Researcher: The target is muconolactone D-isomerase, and the site is awkward. Small and greasy residues (V31, A34, L35, G38) sit among charged ones: R27, and the acids E30, D58, E60 and E63. A binder has to bury the first kind without leaving the second unanswered. The starting point is a 93-residue helical minibinder.

Target sequence: MNYLVTGTPTGRLLDLPADDRDALMAREREVATALISGGVIVWMWRLPDTDTSVTVWDAESTEALTAHLESLPVFPYTDVEVTELAAHPAFPAPLHAAPRG
Starting binder: MDFDELEIKAIKAIDKGEKEKIKEILKEILKIKDDEENGIRIGVLAAVLLSAIGAPKEDIKKVLNYAAKRGLKEAYNEEDLKEFVEIIKKNLN

Predicted complex (target, then binder):
Amino acid sequence: MNYLVTGTPTGRLLDLPADDRDALMAREREVATALISGGVIVWMWRLPDTDTSVTVWDAESTEALTAHLESLPVFPYTDVEVTELAAHPAFPAPLHAAPRG
Amino acid sequence: MDFDELEIKAIKAIDKGEKEKIKEILKEILKIKDDEENGIRIGVLAAVLLSAIGAPKEDIKKVLNYAAKRGLKEAYNEEDLKEFVEIIKKNLN
């Protein structure tokens, strides 16, 4: 199933000492890279001029998606919104990962 | 070994592109696969390391799904663990 996920960093992230925040973001980058490489994250965007991420996920269930989100290093520091997606009748192509190199 | 120390070593090895060190850390993950305290994080770290060595997309996805199952208390079983181990071993060559 596909899910639209919007993540907005909270003030708690900005309150971290700079070194701690940099280490957290390095860990987050590696986890996100694995999720993309595995096709669990299908698409990843950032709203322009913000730190808000917009992602499309392919997860086996809402519960599995929640487990993925809670495993992200930044999860305690992020306000997350989740919307389940269905195939649109005008666009029947599968809503899963595009090939990435 | 402390899982946090293993994770730090993994992130450093990935940053430096040290593929042999990455494979050594994957072998360490096999030694701690039964650790219930860090179950989700073990699966996630394994997926990170597999991605870094260029494992097939399907293998990375299966390991990530395994990590999610470790967080879903009743969704995880012995066959899931066996598949996790087989995928890691397959990619160690």

Modeller: The binder's helices 1, 3 and 4 face the site. Everything I report, structures and outcomes alike, is a computed prediction; no experiment has checked any of it.

Researcher: Start with E7 on helix 1, which forms a salt bridge with the target's R27. Is the E7Q mutant predicted to improve on the working design?

Modeller: No, it is predicted to be a large step backward, so E7 stays. The model finds no placement it trusts, so there are no new contacts to read. Glutamine is close to glutamate in size but uncharged, so the likely loss is the charge pairing with R27.

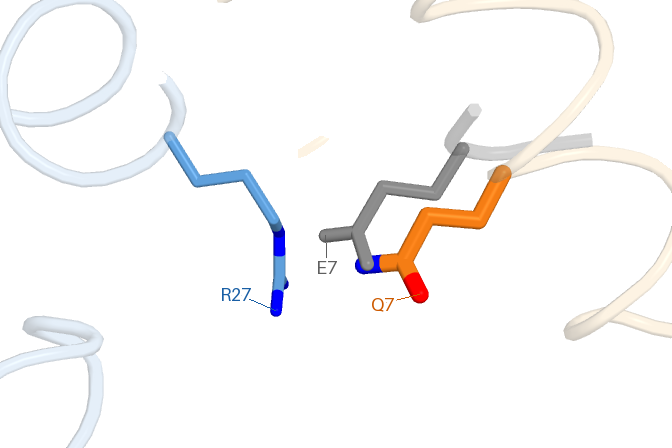
E7Q in close-up beside the target's R27, with the old side chain gray, the new one orange and the target blue. In every panel, a dashed line is a polar contact in that particular model; the description keeps to bonds found in a majority of the models.

Researcher: On helix 4, the binder's A68 rests against the target's H68. If A68Q were made, would binding suffer?

Modeller: Yes, and badly, by prediction. The working design is unchanged. The mutant's pose is too uncertain to show what Q68 touches. Glutamine is much larger than alanine, and the space here may be too small for it.

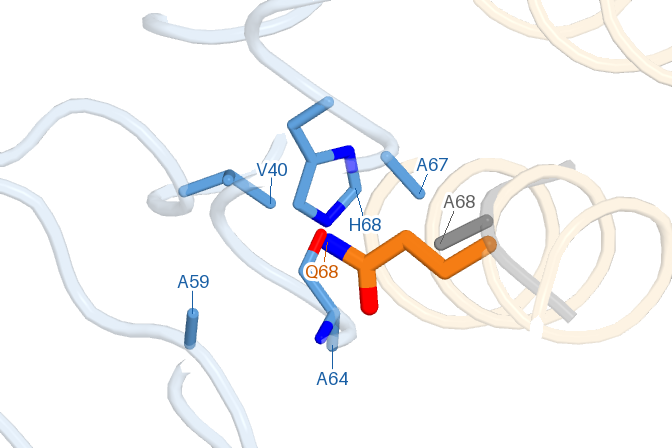
A68Q laid onto the earlier pose, near the target's V40, A59, A64, A67 and H68.

Researcher: One helical stretch earlier is K61, which lies against the target's G38 and pairs with the acid D58. Is the interaction likely to be reinforced by K61I?

Modeller: No, it is likely to be strongly undermined, according to the model, and K61 is kept. Again no reliable pose emerges. Isoleucine can be buried but carries no charge, so D58 probably loses its partner.

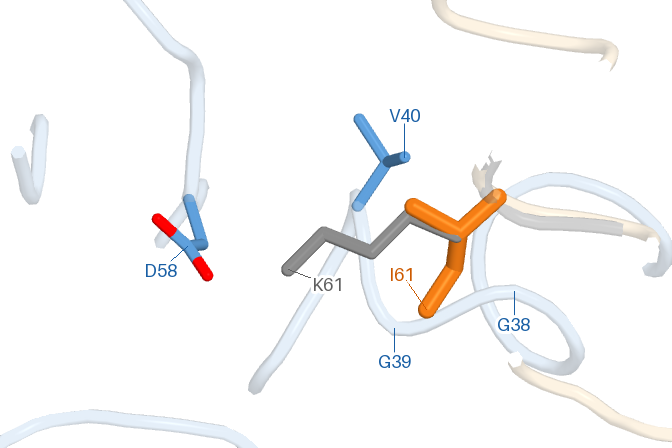
K61I laid onto the earlier pose, near the target's G38, G39, V40 and D58.

Researcher: Now a double mutant, I8D/N65D. I8, on helix 1, has no steady contact with the target, while N65, on helix 4, hydrogen-bonds to the target's E60. Is binding lost?

Modeller: Yes, a large decline is predicted, and neither substitution is carried forward. The complex can't be placed with confidence. D65 would put a negative charge near E60, which may repel it, but the two changes come together, so the blame can't be assigned.

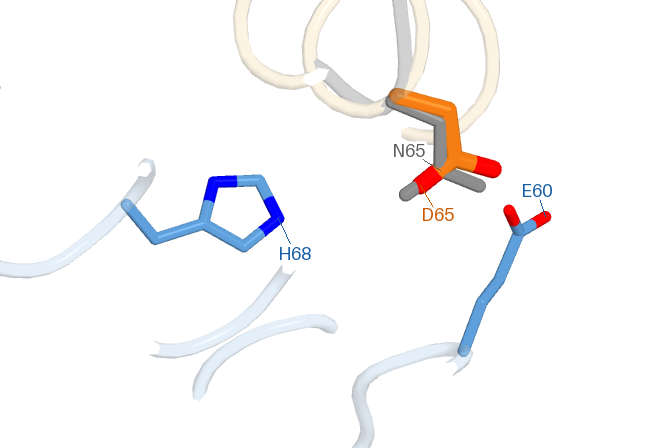
N65D, from the I8D/N65D mutant, laid onto the earlier pose near the target's E60 and H68.

Researcher: Back to the binder's A68, against the target's H68. Would A68H, which puts an aromatic ring there, be an improvement?

Modeller: No, the prediction is another big step backward, and alanine stays. The model can't settle on a pose. Histidine, like glutamine, is far bulkier than alanine, so crowding is a fair inference for both.

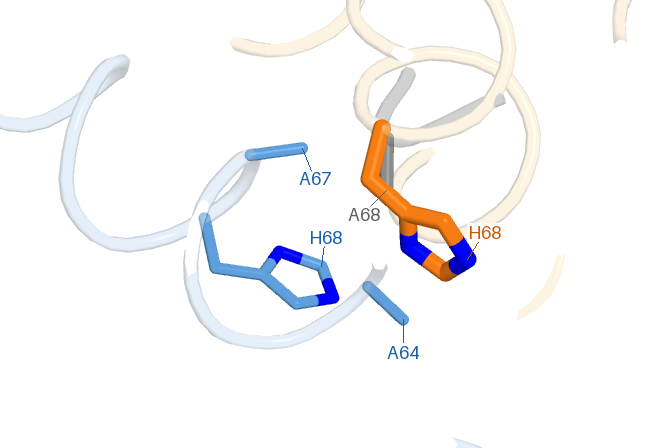
A68H in close-up near the target's A64, A67 and H68.

Researcher: K57, at the start of helix 4's contact surface, lies against the target's G38. If K57V were made, would binding suffer?

Modeller: Yes, it is predicted to be worse, though not drastically so, and K57 remains. V57 still covers G38, and E7 and I11 even pick up contact with the target's R27. N65, however, loses its hydrogen bond to E60. That loss may contribute, but the contacts don't settle the matter.

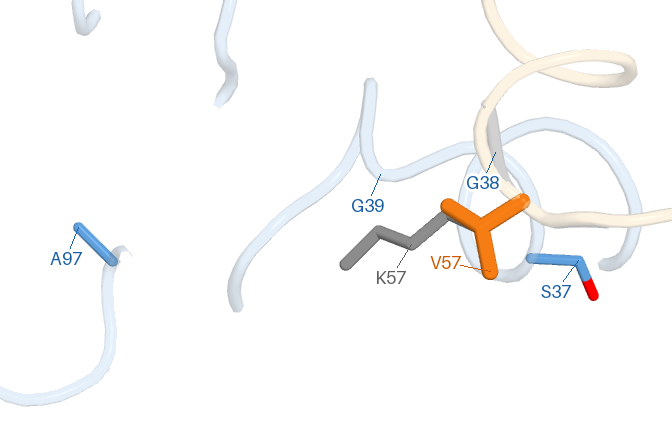
K57V in close-up near the target's S37, G38, G39 and A97.

Researcher: N38 sits in a loop and has no steady contact with the target. Is the interaction likely to be reinforced by N38L?

Modeller: Yes, it is predicted to be better, and N38L joins the working design. L38 doesn't reach the target steadily either, so the interface contacts offer no explanation for the gain.

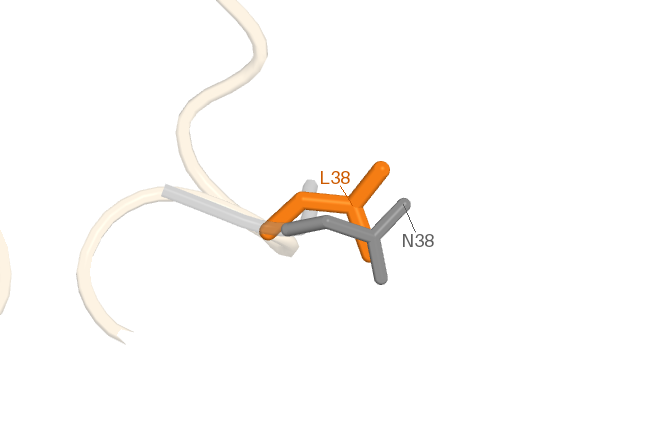
N38L in close-up, with no target residue near enough to be drawn.

Researcher: With L38 in place, take L64 on helix 4, which is buried against the target's L35 and V40. Is binding lost with L64A?

Modeller: Yes, a decline is predicted, and L64 stays. A64 only grazes L35, V40 and H68. The binder's I40 also loses its contacts with A67 and S71, although N65 gains a hydrogen bond to H68. Alanine is probably too small to fill the greasy patch that leucine covers.

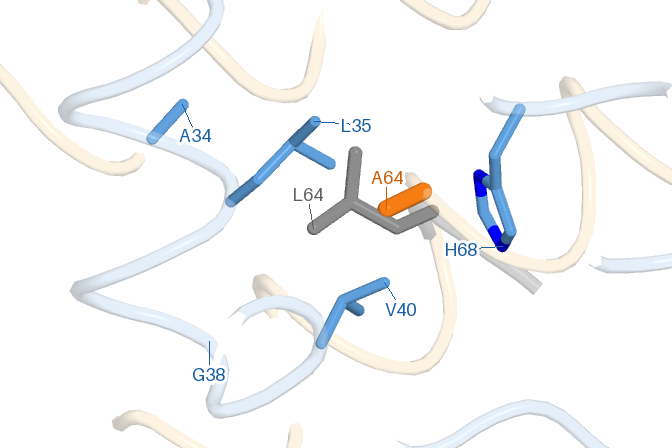
L64A in close-up near the target's A34, L35, G38, V40 and H68.

Researcher: Next is I14H/I60L. I14, on helix 1, just brushes the target's E30; I60, on helix 4, covers S37 and G38. Does the mutant improve on the working design?

Modeller: No, it is predicted to be far worse, and both isoleucines remain. No dependable pose comes out. I14H swaps a greasy side chain for a polar one, while I60L only changes the shape of a greasy one. With both made at once, the cause stays open.

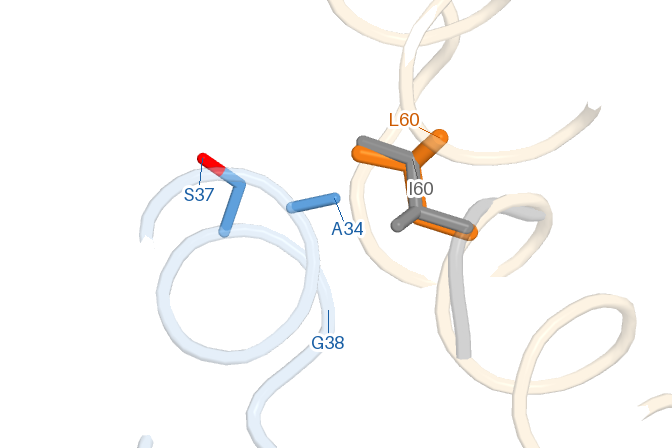
I60L, from the I14H/I60L mutant, in close-up near the target's A34, S37 and G38.

Researcher: I40, on helix 3, touches the target's A67 and S71. If I40Q put a polar side chain there, would binding suffer?

Modeller: No, binding is predicted to improve, and Q40 enters the working design alongside L38. The glutamine side chain hydrogen-bonds to the backbone of A67 and still touches S71, while L72 gains contact with A67. A polar residue that can both hydrogen-bond and keep contact likely suits this spot.

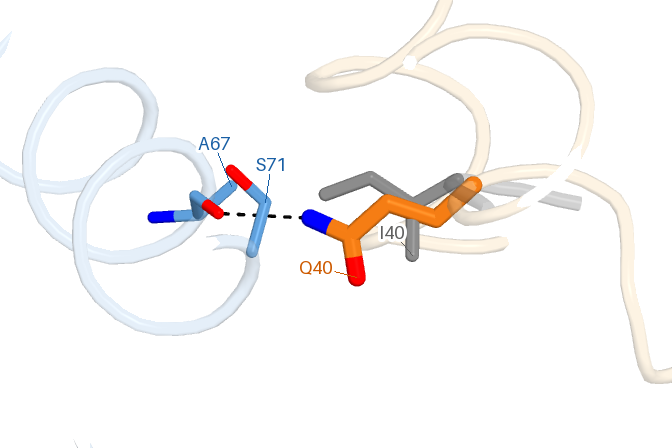
I40Q in close-up near the target's A67 and S71.

Researcher: Two changes on helix 4, then: I60A/L72M. I60 covers the target's S37 and G38, and L72 covers E63 and now A67. Is the interaction likely to be reinforced?

Modeller: No, it is likely to be heavily undermined, by the model's reckoning, and neither is adopted. A60 only skims G38, M72 touches E63 and A64, and S51 loses its contact with A34. The shrunken side chain at 60 is a plausible weakness, but the pair doesn't isolate it.

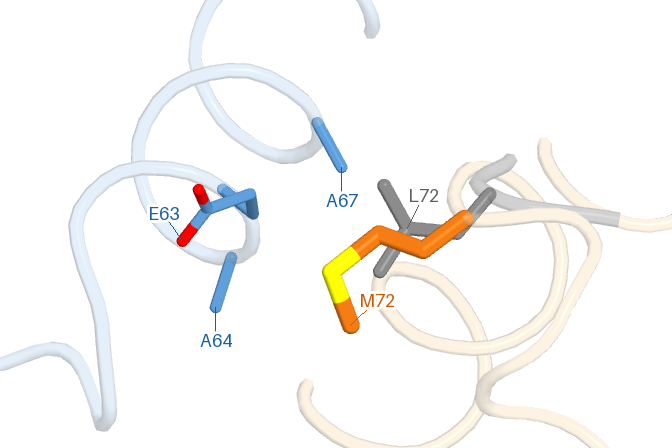
L72M, from the I60A/L72M mutant, in close-up near the target's E63, A64 and A67.

Researcher: V44, in the middle of helix 3, rests on the target's V31. Is binding lost with V44F?

Modeller: Yes, a steep decline is predicted, and valine stays. There is no pose firm enough to interpret. Phenylalanine is greasy too, so its size is the likelier problem.

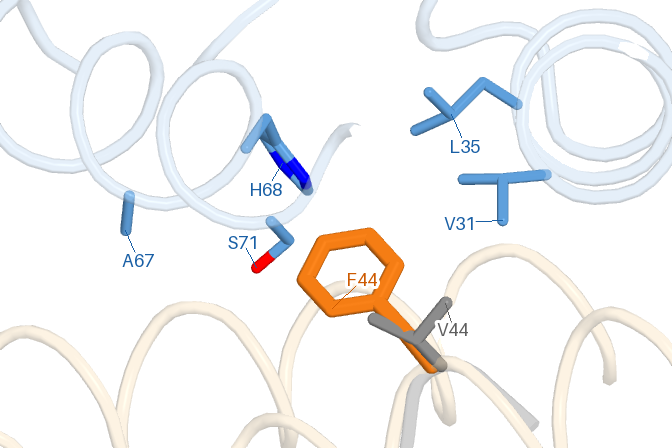
V44F in close-up near the target's V31, L35, A67, H68 and S71.

Researcher: S51A/N65R touches two helices. S51, on helix 3, lies against the target's A34 and hydrogen-bonds to S37. N65, on helix 4, now only grazes E60 and H68. Is this mutant predicted to be an improvement?

Modeller: Yes, an improvement, and both substitutions join the working design. A51 keeps the contact with A34 but gives up the hydrogen bond to S37. R65 lies along E60 and forms a salt bridge with it. Opposite charges make R65 the natural candidate for the gain, though the two weren't separated.

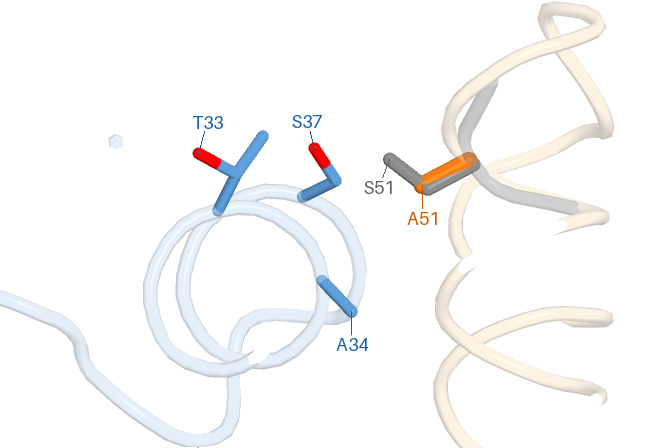
S51A, from the S51A/N65R mutant, in close-up near the target's T33, A34 and S37.

Researcher: So R65 now pairs with the target's E60, and I14 still just brushes E30. If I14L/R65Y were made, would binding suffer?

Modeller: Yes, severely, by prediction; I14 and R65 are retained. The pose isn't trustworthy. Tyrosine lacks arginine's positive charge, so E60 probably goes unanswered, but I14L could contribute as well.

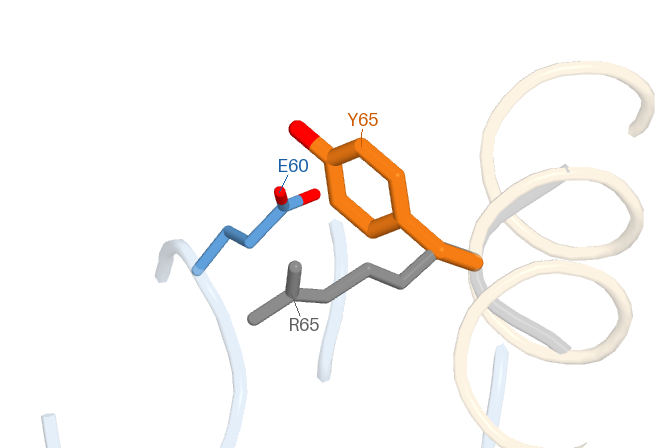
R65Y, from the I14L/R65Y mutant, laid onto the earlier pose near the target's E60.

Researcher: L64 again, against the target's L35 and V40, but larger this time: L64Y. Is the interaction likely to be reinforced?

Modeller: No, the model has it strongly undermined, and leucine stays. No convincing pose is found. Tyrosine is bulkier and carries a polar hydroxyl; with alanine also worse, leucine's size seems to fit best of the three.

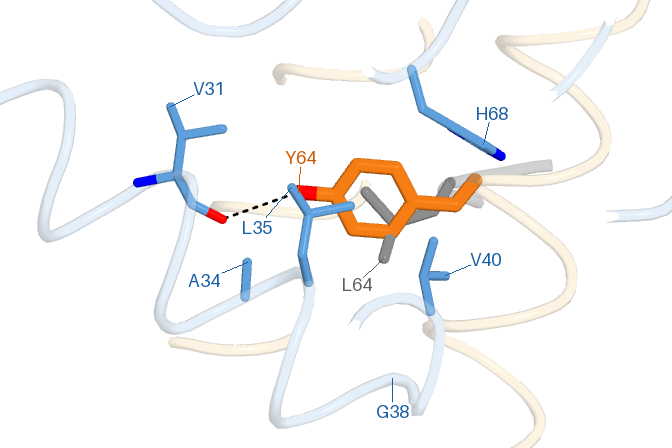
L64Y in close-up near the target's V31, A34, L35, G38, V40 and H68.

Researcher: V48, on helix 3, covers the target's E30 and V31. Is binding lost with V48N?

Modeller: Yes, a large decline is predicted, and V48 is kept. N48 touches A34 and hydrogen-bonds to the backbone of E30 and A34, but the whole pose shifts. E7 loses its salt bridge with R27 and ends up near E30, a like charge, while I11 leaves both R27 and E30. The new hydrogen bonds apparently don't repay that.

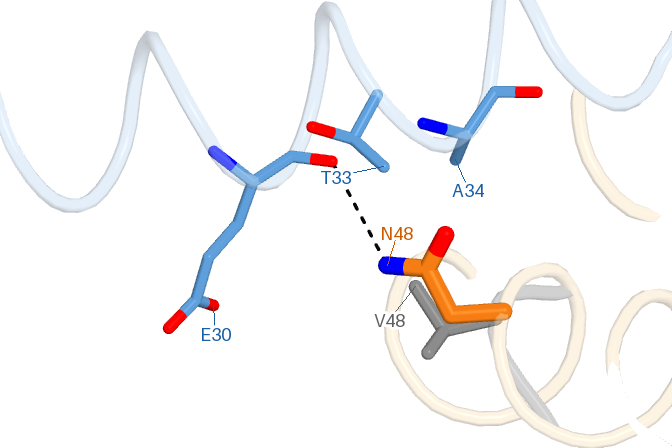
V48N in its new pose, with the old binder laid over it, near the target's E30, T33 and A34.

Researcher: And I11, on helix 1, which lies against the target's R27 and E30. Would I11H improve on the working design?

Modeller: No, it is predicted to be a big step backward, and isoleucine remains. The model offers no confident placement. Histidine is more polar, so it probably makes a poorer greasy cover here.

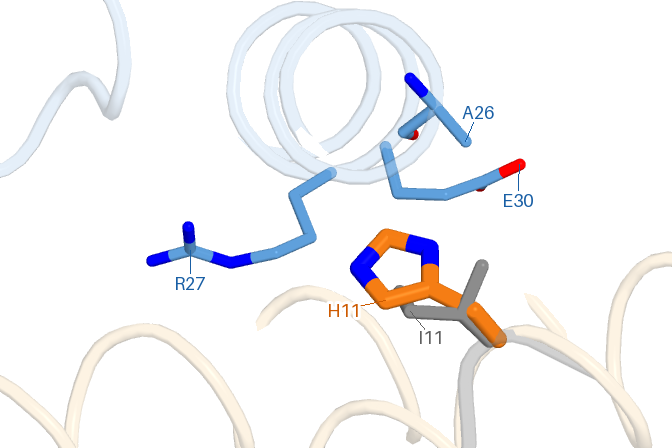
I11H laid onto the earlier pose near the target's A26, R27 and E30.

Researcher: Which design stands as the overall best?

Modeller: The one carrying N38L, I40Q, S51A and N65R, predicted to be far better than the start.

Final design: MDFDELEIKAIKAIDKGEKEKIKEILKEILKIKDDEELGQRIGVLAAVLLAAIGAPKEDIKKVLRYAAKRGLKEAYNEEDLKEFVEIIKKNLN

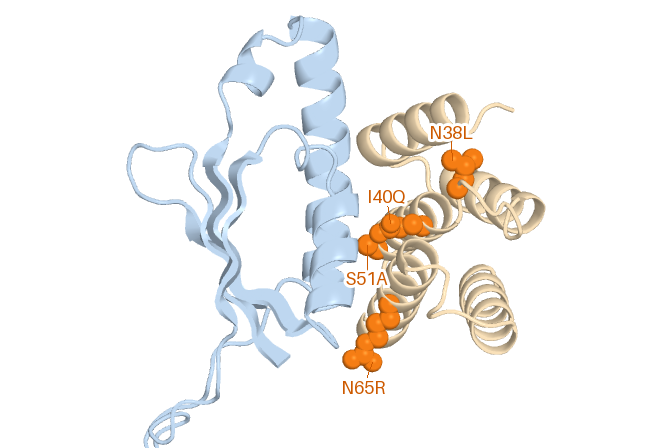
The whole final complex, with the target pale blue, the binder pale orange and the side chains changed from the start as orange spheres.

Researcher: What, then, does this target want from a binder?

Modeller: The predictions favor charges that answer the target's own: an acid at 7 for R27, lysine at 61 for D58, and probably arginine at 65 for E60. Between them, they favor greasy side chains of the right size: isoleucine at 11, valine at 44 and 48, and leucine at 64, where both smaller and larger choices do worse. Isoleucine at 60 and leucine at 72 look worth keeping, but they were only changed in pairs.

At 68, alanine is favored over two bulkier polar residues. At 40, a glutamine that can reach the backbone of A67 beats isoleucine, so polarity isn't always a fault. Alanine at 51 is at least tolerated beside R65. Lysine at 57 is favored over valine, and leucine at 38 over asparagine, for reasons the contacts leave unclear.

What to avoid is removing a charge that has a partner, crowding the tight spots at 44 and 68, or putting polar groups at 11 and 48, where greasy cover seems to matter.